Side-chain changes in an antibody Fv modelled against a redoxin domain-containing protein

The site on this redoxin domain-containing protein from Actinomycetes posed a mixed chemical problem. Nonpolar side chains on helices and strands lay beside arginines and polar loops, so a binder had to cover greasy surface while leaving charges and backbone groups with partners or access to water. All structures and effects on binding described here were computed, and none was measured.

Target sequence: IRGLHCPVCRKQLSELDKRLTDLREAGVGRVVAVSMESAERSAQLVEQWHLDNLPVAHGLSEEAARDWGLHLSHAIKDGEPDVFNEPGMFVLDQDGTLFWSSVASMPFGRPAVDDLIAGLRFVQKHDYPARGAA

Starting Fv: VH: EVQLVQSGAEVKKPGASVKVSCKASGYTFINFILYWVRQAPGQGLEWIGEIFPIFGAINFNEKFKSRATLTVDTSTSTAYLELSSLRSEDTAVYYCARTPENPYWGQGTLVTVSS VL: DIQMTQSPSSLSASVGDRVTITCKASQNTQGLLAWFQQKPGKAPKGLIYSASKLQSGVPSRFSGSGSGTDFTLTISSLQPEDFATYYCQQYGGQHFTFGQGTKVEIK

A model of the two together, with the target as the first chain:
């Protein structure tokens, strides 16, 4: 996620926080939100957004974000960090191999939680393999 | 075979810092979350924090907020816990471990803090 | 944080007995609960993950059950090597937390 300055991130994480049981039933273990935020700002985010269940990790480095294919942005207004990552989603299987990814250059156009859950249920029901490996 | 090998025992004075290492082998290091736990003599287990080597991102127990630093070196497949401003109550065996779904534990590192 | 209350704090049982240990969470864990065995001077060893899934290499006399907030570890027929302290751990919330432990002693 982009961080505390992002209302679209707030909406997405608030929905995920409420849908963890559905994700669990679709075969997902631990779900974690990750950002380049500091420890202090990450703690504020959890408190202000009332993320009672969804874990939030902080301290994603610029280097690591680039290595994993996330887009980065500079601040365009007050209240934004000087540098922060744009959204990405990564689903890993039990051996840690990447199964599903979605990376955006904008705060918009993220996988809808309902679509993610429906896709994961399909994968589970049909033993559907990871795609995009060619 | 999966192994987590930790650095040797440390004796420190109050106010000092300690850095405990955890070298991983036998698996793809960046693919698994690592966490740190400590156990004071005769006590239960206390979670310190977790690190996502794939991103270098951390989540920690707020009790250790400004005193704990979790890092990784992916080129050597090694995780580090640094704990600063040591107190006598920090005397414990410190463990690194992989996520509970596929758990492997390090052998433990005794850190003794005494005057 | 999710508080884990483990009971009993200790118990004594005979070889062959059925042993039951419980953990109660203050909030829903989404079934992400693990059980560990620890012998004196040793690192913990994983027994159960996701509340009920047996770790590879763990004897079938160990089983886990429960969901949401209430969880149980059962040893169907206690063996001499099962003398240890057992911990539950939730890993579904913001931070990991452990039960205070249950010491199993054989009489």

Numbering is sequential along each chain and follows no antibody scheme. Binder residues are marked VH or VL, and unmarked residues belong to the target. Each variant was built on, and compared with, the best design up to that point, called the parent sequence.

In the starting model, VH CDR-H2 lay against Val32, Val34, Ala57, Leu60 and Trp68. VH Ile58 paired its backbone with that of His58, and VH Glu50 formed a salt bridge with Arg30. VL CDR-L1 faced Leu20 and Arg24, while CDR-L3 met Arg30 and the stretch around Pro55.

The first variant combined VL Q30H, G93Y and Q94H and was predicted to bind more weakly. In the parent sequence, VL Gln30 had rested on Leu20, the VL Gly93 backbone had hydrogen-bonded to Arg30, and VL Gln94 had bonded to the backbone of Leu51, Leu54 and Val56. The variant could not be placed reliably, so its contacts were unknown. The new rings may have fitted poorly, but no single mutation could be blamed.

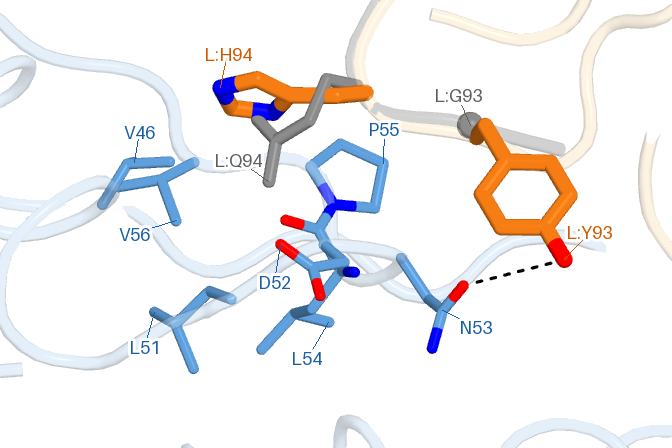
VL Q94H and G93Y near target Leu51 to Val56, with old side chains gray, new ones orange and target residues blue. These views use one predicted model apiece and draw its polar contacts as dashes; only those that persist from model to model count as bonds in the text.

VH I54Y with VL L32N left predicted binding about the same, and the pair was not kept. In CDR-H2, VH Tyr54 still lay against Trp68 but lacked the backbone hydrogen bond made by isoleucine. In CDR-L1, VL Asn32 exchanged leucine's packing on Arg24, Gly29 and Arg30 for a hydrogen bond to the Gly29 backbone, and VL Gly31 gained a backbone bond to Arg24. Gains and losses may have cancelled.

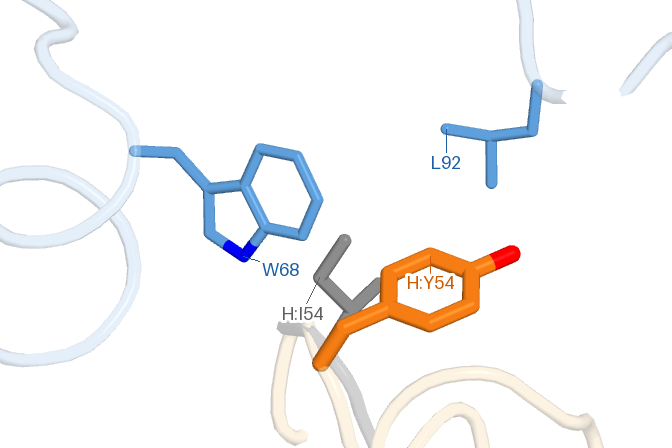
VH I54Y with target Trp68 and Leu92.

VH N31K with VL F96Q was predicted to bind more tightly. In CDR-H1, VH Lys31 kept asparagine's contact with Gly96 but not its hydrogen bond. In CDR-L3, VL Gln96 only grazed Arg30, against which phenylalanine had rested. These diminished contacts did not explain the gain, although a lysine might suit the neighbourhood of the acidic Asp95. Both mutations entered the parent sequence.

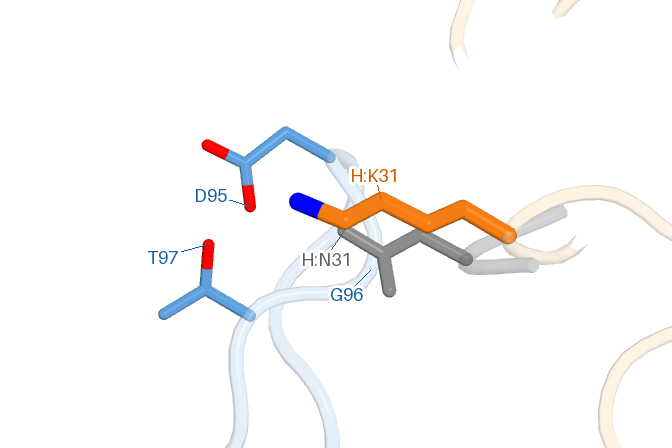
VH N31K with target Asp95, Gly96 and Thr97.

VH I54S alone was predicted to be helpful and was also adopted. Serine retained both the contact with Trp68 and the backbone hydrogen bond to it. Since the bulk of isoleucine was dispensable for either, a small polar side chain may have let the loop sit more easily against the indole.

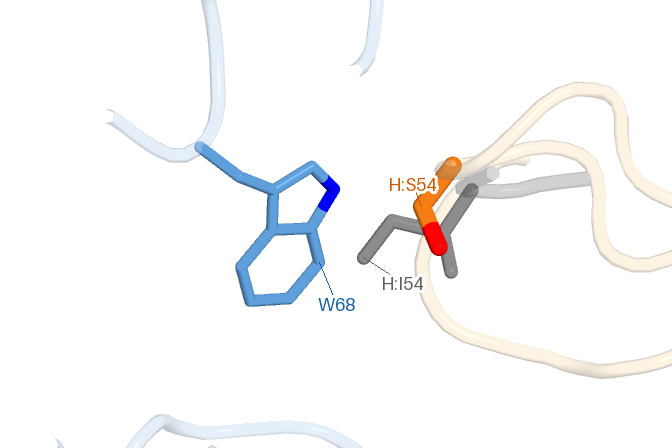
VH I54S beside target Trp68.

The combination of VH K31N, S54T and N102D was predicted to bind far worse. VH Asn31 regained its bond to Gly96, and VH Thr54 met Trp68 much as serine had. In CDR-H3, however, VH Asp102 lost asparagine's hydrogen bond to the Gln94 backbone, plausibly because a carboxylate cannot donate one. The backbone bond from VH Phe55 to Ser61 also disappeared. The damage could not be divided among the mutations, and all were dropped.

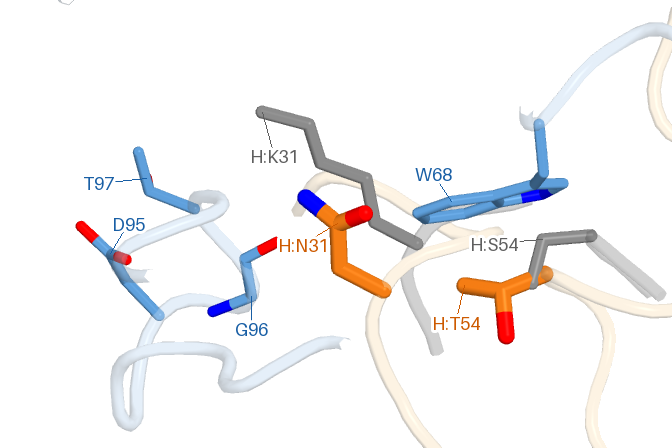
VH K31N and S54T with target Trp68, Asp95, Gly96 and Thr97.

For VH F52H with VL G31A, the prediction was weaker binding. VH Phe52 had covered Val32 and Ala57, whereas the smaller, more polar histidine packed only on Val32, probably a poorer match for this nonpolar patch. VL residue 31 remained at the fringe of Arg24. VL Ser50 gained a hydrogen bond to that arginine, but bonds to the backbones of Ser61 and Gln94 were lost. The parent sequence stood.

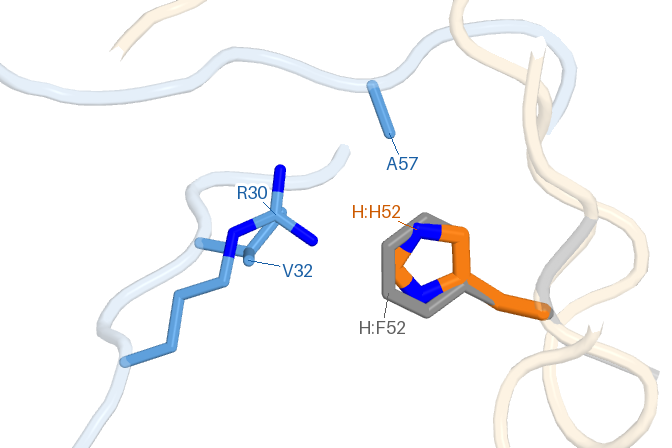
VH F52H with target Arg30, Val32 and Ala57.

Introducing VH F55D with VL Y49R and G92S was predicted to be very harmful. No dependable binding arrangement emerged. VH Phe55 had lain on Leu60 and Trp68, while VL Tyr49, in the framework, and VL Gly92 had scarcely reached the target. The cost of putting a carboxylate against nonpolar side chains was a likely contributor, though it was not tested alone.

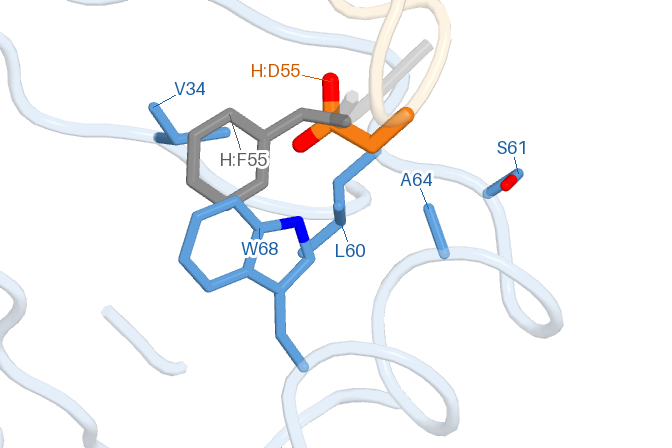
VH F55D, laid onto the pose of the earlier design, with target Val34, Leu60, Ser61, Ala64 and Trp68.

A variant carrying VH S54E with VL Y91F and G92R was predicted to bind much more weakly, and its position on the target was also uncertain. It put a longer, charged side chain where serine had met Trp68, and an arginine where glycine had skirted Asn53 and Pro55. Either might have crowded the interface. VL Tyr91 had bonded to Arg30 through its backbone, so losing its hydroxyl was a less obvious cause.

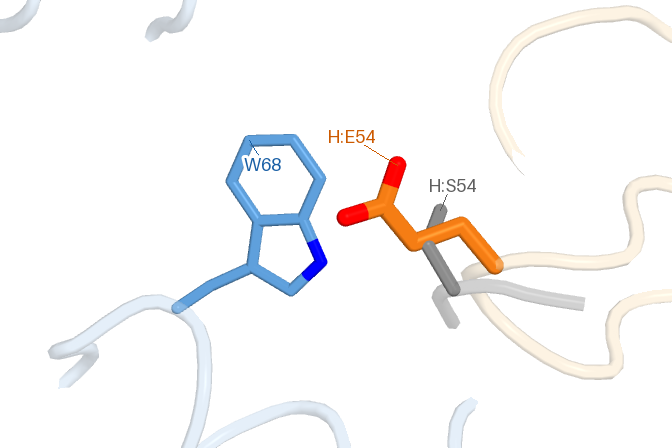
VH S54E beside target Trp68.

On its own, VL G93Y was predicted to bind worse and was set aside. Glycine had only brushed Arg30, Asn53 and Pro55, whereas tyrosine packed on Asp52 and Asn53 and hydrogen-bonded to the latter. The neighbouring VL Gln94, however, lost its contact with Pro55. The added contacts may have come at the price of a CDR-L3 shape that glycine allowed.

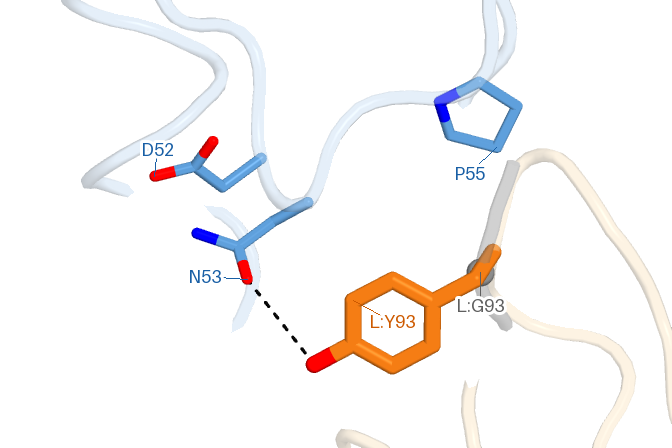
VL G93Y with target Asp52, Asn53 and Pro55.

VH G56N was predicted to be harmless but brought no advantage, so glycine stayed. The asparagine in CDR-H2 came near Leu60, Ser61 and Ala64 as well as Gly59, without engaging any of them firmly.

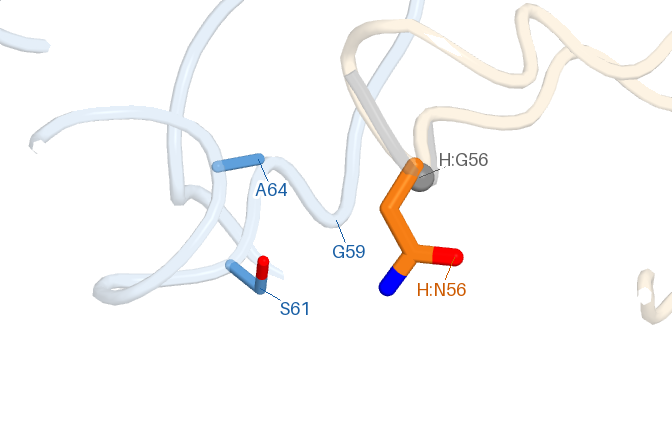
VH G56N with target Gly59, Ser61 and Ala64.

Tighter binding was predicted for VL Q30H with VL S50E, which became the parent sequence. VL His30 kept glutamine's packing on Leu20 and a hydrogen bond to Thr21, but lost the bonds involving the Thr21 backbone and Arg24. In CDR-L2, serine had hardly reached Arg24, whereas VL Glu50 lay along it and formed a salt bridge. This charge pairing was the most evident explanation, but it was not isolated, and the backbone bonds of VL Gln94 also rearranged.

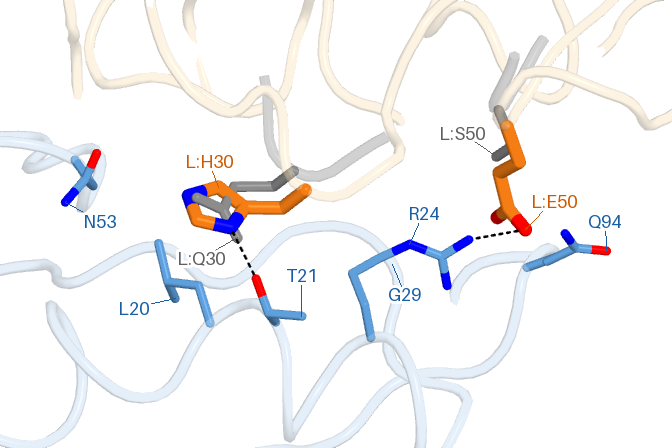
VL Q30H and S50E with target Leu20, Thr21, Arg24 and Asn53.

VH P103S made no appreciable difference to predicted binding and was not retained. Neither proline nor serine at this CDR-H3 position made lasting contact with the target.

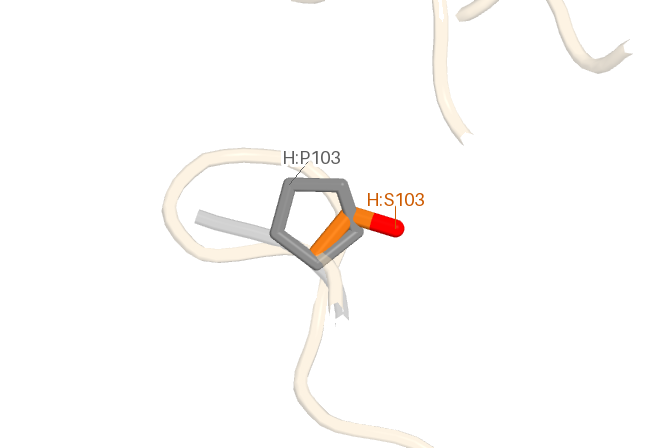
VH P103S, with no target residue close enough to be drawn.

Together, VH F55L, T99S and P103S were predicted to bind better and were carried forward. VH Leu55 preserved phenylalanine's packing on Val34, Leu60 and Trp68 and the backbone bond to Ser61, suggesting that an aliphatic side chain sufficed there. Neither CDR-H3 position held the target before or after. Elsewhere, VL Tyr49 gained a hydrogen bond to Gln94, and VL Gln94 recovered Pro55 while losing bonds to Leu51 and Asn53. VH P103S had been neutral alone, but the other two mutations were not separated.

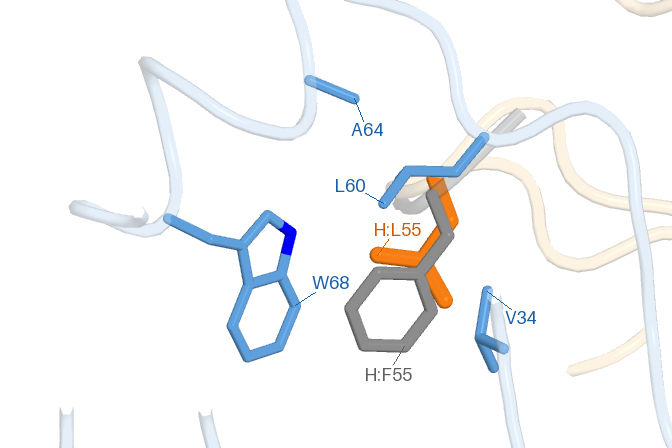
VH F55L with target Val34, Leu60, Ala64 and Trp68.

VH S54I with VL Q96F, which restored two starting residues, was predicted to bind far more weakly and was discarded. VH Ile54 touched Trp68 without the backbone hydrogen bond. VL Phe96 again rested on Arg30, but VL Tyr91 lost its backbone bond to that arginine, and contacts with Pro55 and Gln94 were lost. Both larger side chains may have displaced nearby backbone, in keeping with the earlier preference for VH Ser54.

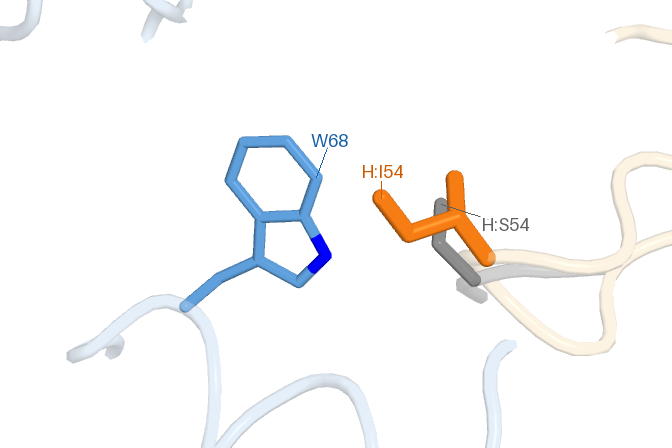
VH S54I beside target Trp68.

The best design overall carried VH N31K, I54S, F55L, T99S and P103S with VL Q30H, S50E and F96Q. It was predicted to bind far better than the starting Fv, and its interface was modelled with confidence.

Final Fv: VH: EVQLVQSGAEVKKPGASVKVSCKASGYTFIKFILYWVRQAPGQGLEWIGEIFPSLGAINFNEKFKSRATLTVDTSTSTAYLELSSLRSEDTAVYYCARSPENSYWGQGTLVTVSS VL: DIQMTQSPSSLSASVGDRVTITCKASQNTHGLLAWFQQKPGKAPKGLIYEASKLQSGVPSRFSGSGSGTDFTLTISSLQPEDFATYYCQQYGGQHQTFGQGTKVEIK

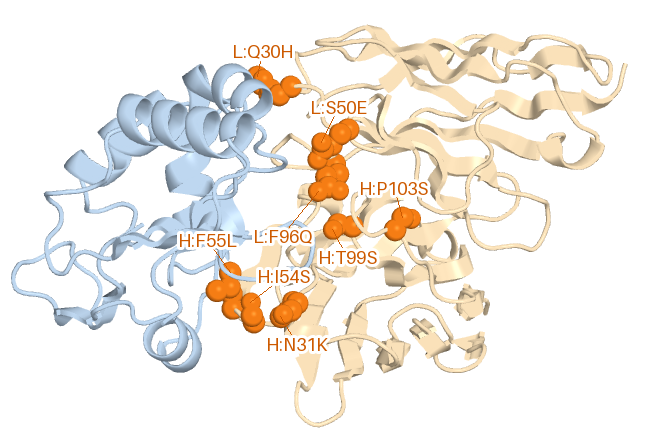
The final complex, with the target pale blue, the binder pale orange and side chains that differ from the start as orange spheres.

The predictions favored a CDR-H2 with nonpolar side chains at VH 52, over Val32 and Ala57, and at VH 55, over Val34, Leu60 and Trp68. A small serine was preferred at VH 54, and backbone bonds to His58, Ser61 and Trp68 accompanied this packing. The favored design answered both arginines with glutamates, VH Glu50 for Arg30 and VL Glu50 for Arg24. It placed VH Asn102 and VL Gln94 where their amides could bond to target backbone, and VL His30 against Leu20 and Thr21. VH Lys31 and VL Gln96 were supported only jointly. The predictions argued against tyrosine at VL 93 and, less certainly because the mutations came in groups, against acidic residues at VH 54, 55 and 102, histidine at VH 52 and phenylalanine at VL 96.